The target is a bacterial PadR N-terminal domain-containing transcription regulator, with the sequence: MIKTNLSYYENWIVQARKGLLELMILNRLNKKGECYGYELVKELIAIPGSGLSEGTVYPLLSRLRVQGLVKTSLKESDEGPARKYYSLTGSGEETLNLMNEYWKTLISAE

The starting antibody Fv, numbered sequentially along its heavy (H:) and light (L:) chains, is: VH: EVQLVESGGGLVQPGGSLRLSCAASGFTFSSYQMHWVRQAPGKGLEWVAGIRLKSGYAYYADSVKGRFTISADTSKNTAYLQMNSLRAEDTAVYYCARLSKSSLTSFDYWGQGTLVTVSS VL: DIQMTQSPSSLSASVGDRVTITCRASQDTDYYAAWYQQKPGKAPKLLISWNDKLESGVPSRFSGSGSGTDFTLTISSLQPEDFATYYCQQLFGDTFTFGQGTKVEIK

Every structure and outcome described here is computed, and none is measured.

The first mutant, H:Tyr59Thr, replaces a CDR-H2 ring that rests on Gly80 and Pro81 (unprefixed residues are the target's). Against the starting design, which serves as the reference, the predicted effect is strongly negative. No reliable binding mode emerges, perhaps because threonine is too short to cover this loop.

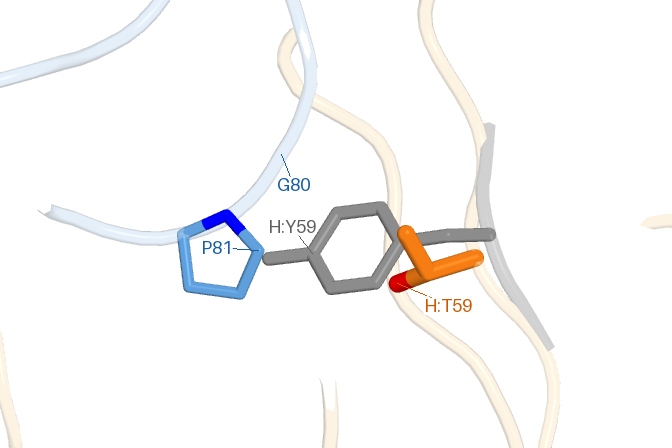
H:Tyr59Thr beside Gly80 and Pro81, with the old side chain gray, the new one orange and target residues blue. In every panel, a dashed line is a polar contact in that particular model; the text counts only contacts that most of the models share.

H:Ser103Asp changes a residue that grazes Leu74, while L:Tyr31Gly removes a ring lying against Lys84. Together they have a neutral predicted effect, and the reference stands. Both new residues make only marginal contact, suggesting that the ring is dispensable.

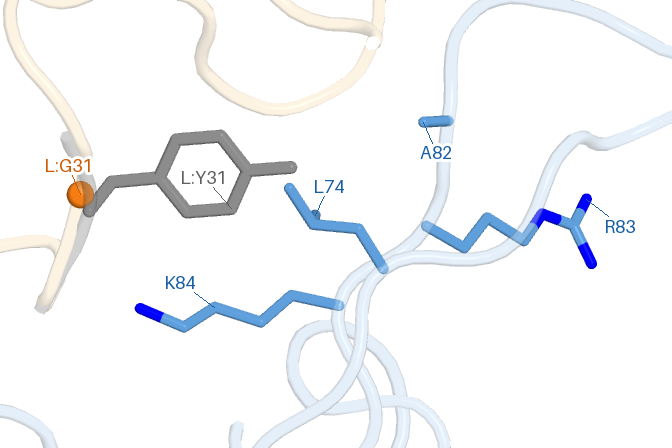
L:Tyr31Gly with Leu74, Ala82, Arg83 and Lys84.

In CDR-L3, L:Leu91His alters a side chain packed against Pro81. The predicted effect is sharply negative, and the complex cannot be modelled with confidence. A polar imidazole is probably a poor substitute for leucine against the nonpolar proline ring.

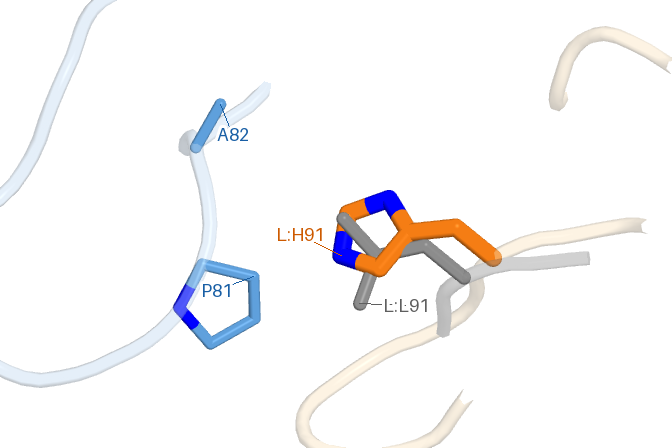
L:Leu91His with Pro81 and Ala82.

L:Thr29Tyr and L:Phe92Ile both lie near Tyr58, which the threonine brushes and the phenylalanine packs against. The prediction is essentially neutral, so neither is kept. L:Tyr29 takes up packing on Tyr58 while L:Ile92 loses steady contact, so one ring may compensate for the other.

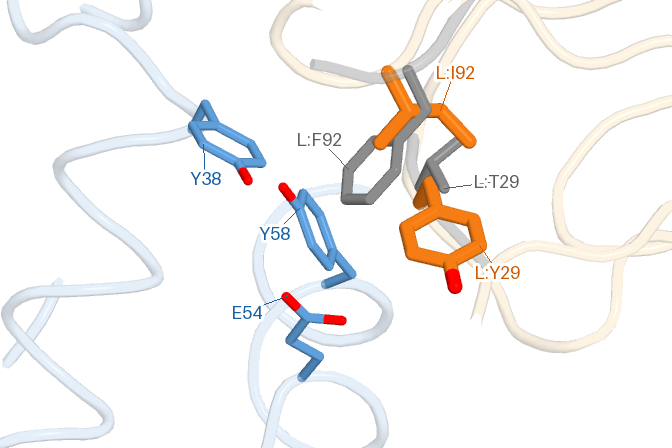
L:Thr29Tyr and L:Phe92Ile with Tyr38, Glu54 and Tyr58.

H:Tyr57Phe removes the hydroxyl from a ring covering Glu79 and Gly80. Its predicted effect is negligible, and the reference is unchanged. Phenylalanine preserves the same packing, implying that the hydroxyl adds little.

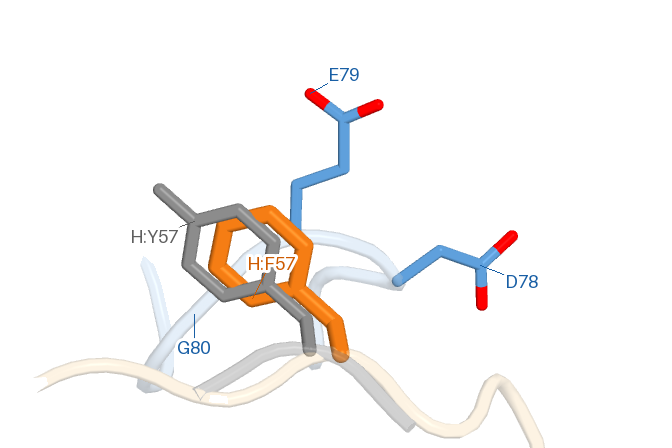
H:Tyr57Phe with Asp78, Glu79 and Gly80.

Combining H:Tyr57Asn with H:Tyr59Met replaces both rings along the stretch from Glu79 to Pro81. A large negative effect is predicted, with no dependable placement of the antibody. The loss of flat surfaces against the loop is a plausible cause, though the substitutions cannot be judged separately.

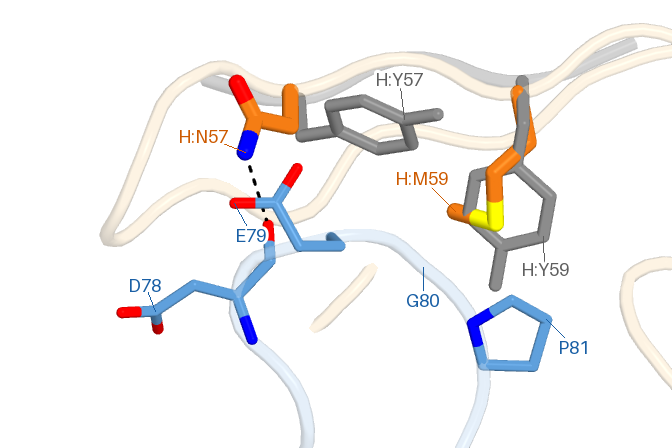
H:Tyr57Asn and H:Tyr59Met with Asp78, Glu79, Gly80 and Pro81.

H:Arg52Asn shortens a residue that forms salt bridges with Glu76 and Asp78, packs on Ser77 and Asp78, and hydrogen-bonds to the Ser77 backbone. The predicted effect is positive, and this mutant becomes the reference. Asparagine retains only the backbone bond, while L:Gln27 gains packing on Glu54. The contacts do not readily explain the gain, although a compact amide may fit the loop with less strain.

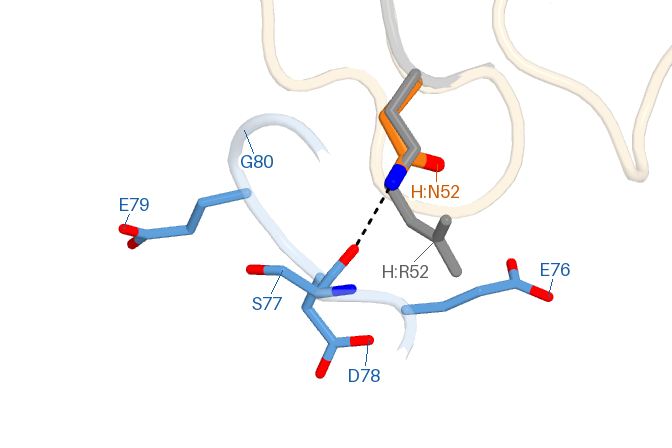
H:Arg52Asn with Glu76, Ser77, Asp78, Glu79 and Gly80.

On this background, H:Tyr59Val again replaces the ring over Gly80 and Pro81. The predicted effect is negative. Valine reaches Pro81 but not Gly80; elsewhere, H:Leu104 gains contact with Lys75 and L:Gln27 loses its packing on Glu54. Hydrophobicity alone seems insufficient without the ring's breadth.

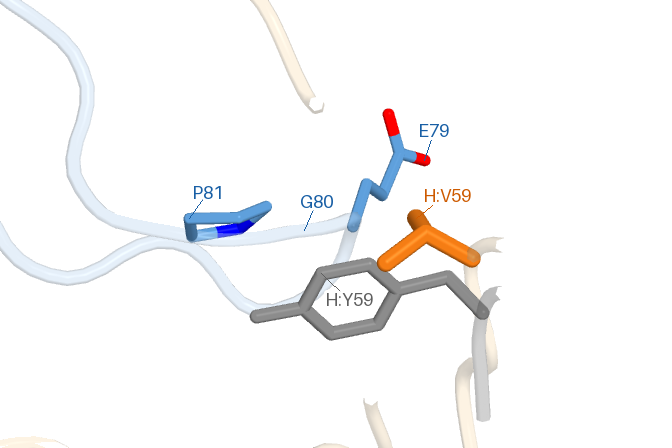
H:Tyr59Val with Glu79, Gly80 and Pro81.

H:Ser55Asn changes a residue hydrogen-bonded to the Asp78 backbone. It is paired with L:Asp30Arg, at an aspartate that forms salt bridges with Arg65 and Lys84 and hydrogen bonds with Ser62 and Tyr86. The pair has a strongly negative predicted effect and yields no trustworthy complex. Placing arginine among basic residues is likely repulsive, although H:Asn55 may also contribute.

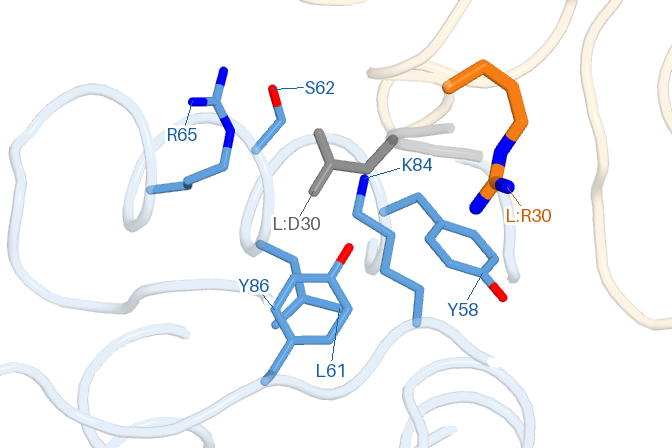
L:Asp30Arg with Tyr58, Leu61, Ser62, Arg65, Lys84 and Tyr86.

H:Tyr57His and H:Tyr59Gln introduce polar side chains where the tyrosines cover Glu79, Gly80 and Pro81. For this mutant the predicted effect is negative. Both new residues hydrogen-bond to the Glu79 backbone, but neither packs on Pro81. The added bonds apparently fail to repay the lost aromatic packing.

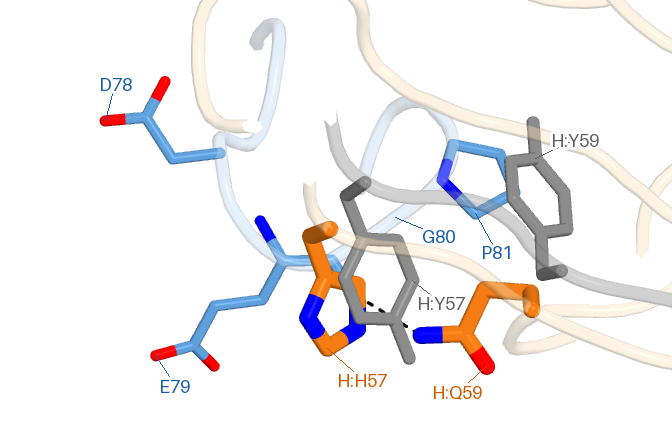
H:Tyr57His and H:Tyr59Gln with Asp78, Glu79, Gly80 and Pro81.

H:Lys101Ser removes a glancing contact with Glu76, and L:Gln27Tyr enlarges a residue that packs against and hydrogen-bonds to Glu54. With a positive predicted effect, both enter the reference. H:Ser101 has no steady contact, whereas L:Tyr27 keeps the bond and extends over Gly55 and Tyr58. Nearby, L:Asp28 gains a hydrogen bond to Ser62, although L:Tyr32 leaves Leu74. Broader coverage of the helix may explain the gain, but neither substitution is tested alone.

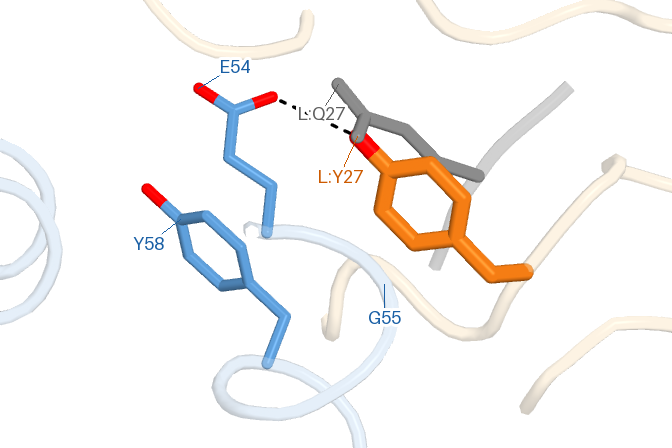
L:Gln27Tyr with Glu54, Gly55 and Tyr58.

H:Ser55Phe replaces the hydroxyl bonded to the Asp78 backbone, and L:Leu91Asn replaces the leucine against Pro81. The predicted effect is markedly negative, leaving no credible binding mode. Either could be responsible: phenylalanine is bulky and lacks the hydroxyl, while asparagine, like histidine earlier, brings polarity to the proline.

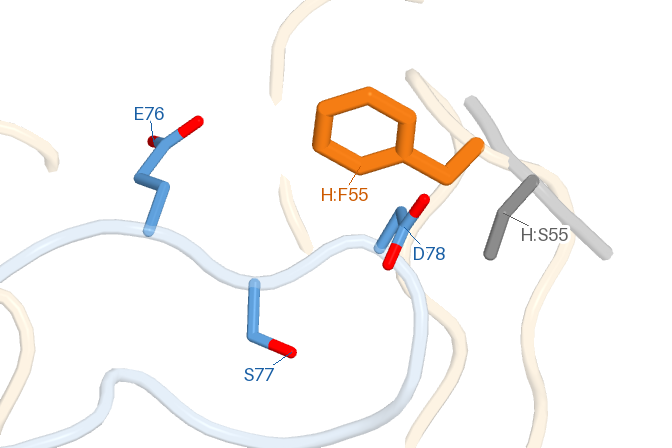
H:Ser55Phe with Glu76, Ser77 and Asp78.

L:Asp30His, on its own, removes the carboxylate that engages Arg65, Lys84 and Tyr86. Here the prediction shows a large negative effect, and the antibody finds no convincing position. Together with the arginine mutant, this suggests that the basic site needs a negative charge.

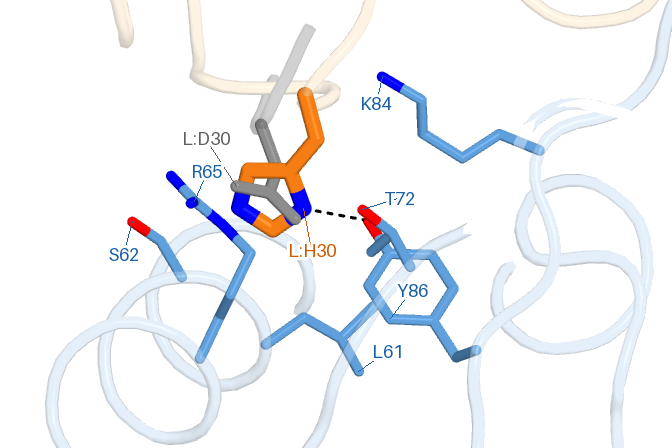
L:Asp30His with Leu61, Ser62, Arg65, Thr72, Lys84 and Tyr86.

L:Tyr31Glu exchanges the ring against Lys84 for an acid, while L:Gly93Leu adds a side chain where glycine scarcely reaches Pro81. Their predicted effect is positive, and both are carried forward. L:Glu31 forms a salt bridge with Lys84 and L:Leu93 packs on Tyr38, although L:Phe96 loses Pro81 and L:Phe92 loses Glu54. Charge pairing and new nonpolar contact could each contribute.

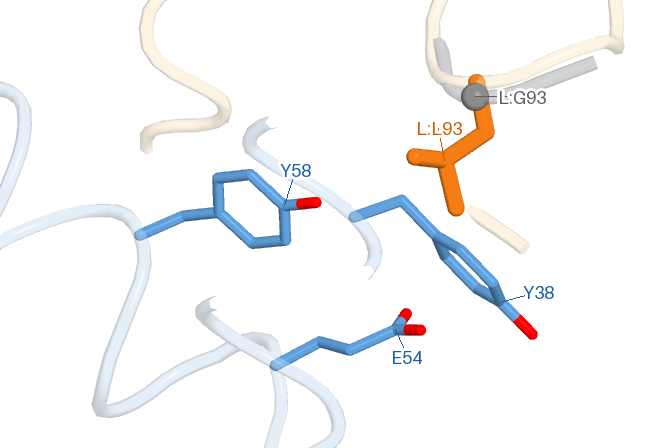
L:Gly93Leu with Tyr38, Glu54 and Tyr58.

H:Lys54Gly removes a salt bridge with Glu76, and L:Asp94Leu replaces an acid lying against Pro81. A positive effect is predicted, making this mutant the reference. H:Gly54 makes no stable contact, but L:Leu94 spans Tyr38 and Pro81, L:Leu93 extends to Glu54 and Tyr58, and H:Asn52 now packs on Asp78. Leucine probably suits these rings better than a charge does, though the glycine may share the credit.

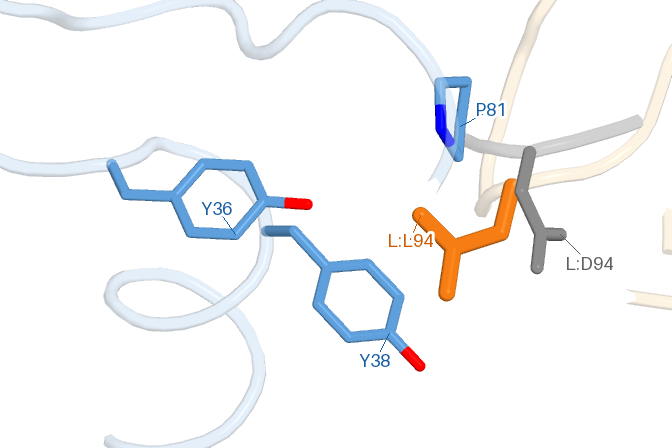
L:Asp94Leu with Tyr36, Tyr38 and Pro81.

L:Tyr27Val shrinks the residue over Glu54 and Gly55, while L:Leu93Gly removes the side chain against Tyr38, Glu54 and Tyr58. The predicted effect is strongly negative. Both replacements only skim the target, and L:Leu94 loses Tyr38. L:Phe92 and L:Phe96 recover earlier contacts, but these apparently cannot replace the lost bulk.

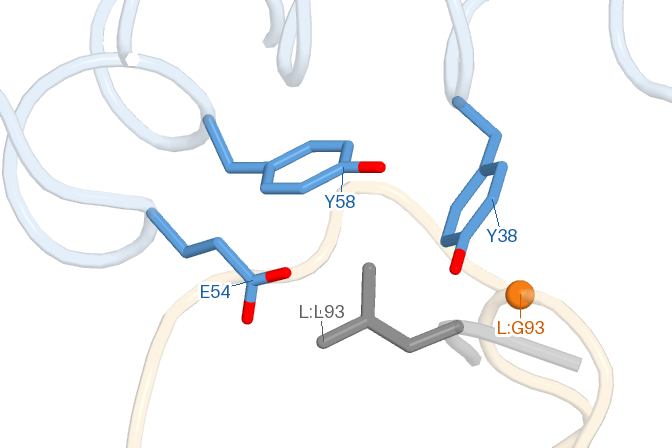
L:Leu93Gly with Tyr38, Glu54 and Tyr58.

The best design overall carries H:Arg52Asn, H:Lys54Gly, H:Lys101Ser, L:Gln27Tyr, L:Tyr31Glu, L:Gly93Leu and L:Asp94Leu. It is predicted to be far better than the starting design, with a confidently modelled interface.

Its sequence is: VH: EVQLVESGGGLVQPGGSLRLSCAASGFTFSSYQMHWVRQAPGKGLEWVAGINLGSGYAYYADSVKGRFTISADTSKNTAYLQMNSLRAEDTAVYYCARLSSSSLTSFDYWGQGTLVTVSS VL: DIQMTQSPSSLSASVGDRVTITCRASYDTDEYAAWYQQKPGKAPKLLISWNDKLESGVPSRFSGSGSGTDFTLTISSLQPEDFATYYCQQLFLLTFTFGQGTKVEIK

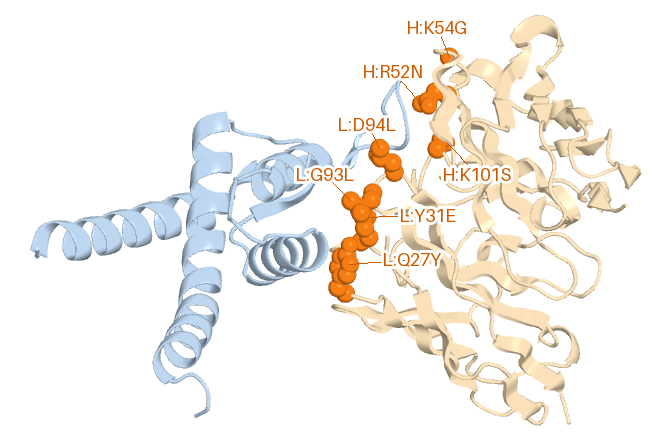
The final complex, with the target pale blue, the binder pale orange and side chains that differ from the start as orange spheres.

Along the target's loop from Glu76 to Ala82, the predictions favor backbone hydrogen bonds combined with close packing. Compact polar residues at H:33, H:52 and H:55 supply the bonds, with tyrosine or phenylalanine at H:57, tyrosine at H:59 and leucine at L:91 covering Glu79 to Pro81. H:Leu104 packs on Leu74, Glu76 and Ala82 but is never varied. Despite the loop's acidity, its salt bridges to the binder appear dispensable.

At Arg65 and Lys84, the predictions favor acidic partners, above all L:Asp30, with L:Glu31 as a plausible addition. Around Tyr38, Glu54 and Tyr58, they favor substantial aromatic or aliphatic side chains, such as L:Tyr27, L:Leu93 and L:Leu94, although the evidence comes from paired substitutions. They argue against losing the ring at H:59, making L:91 polar, removing or reversing the charge at L:30, and shrinking L:27 and L:93 together.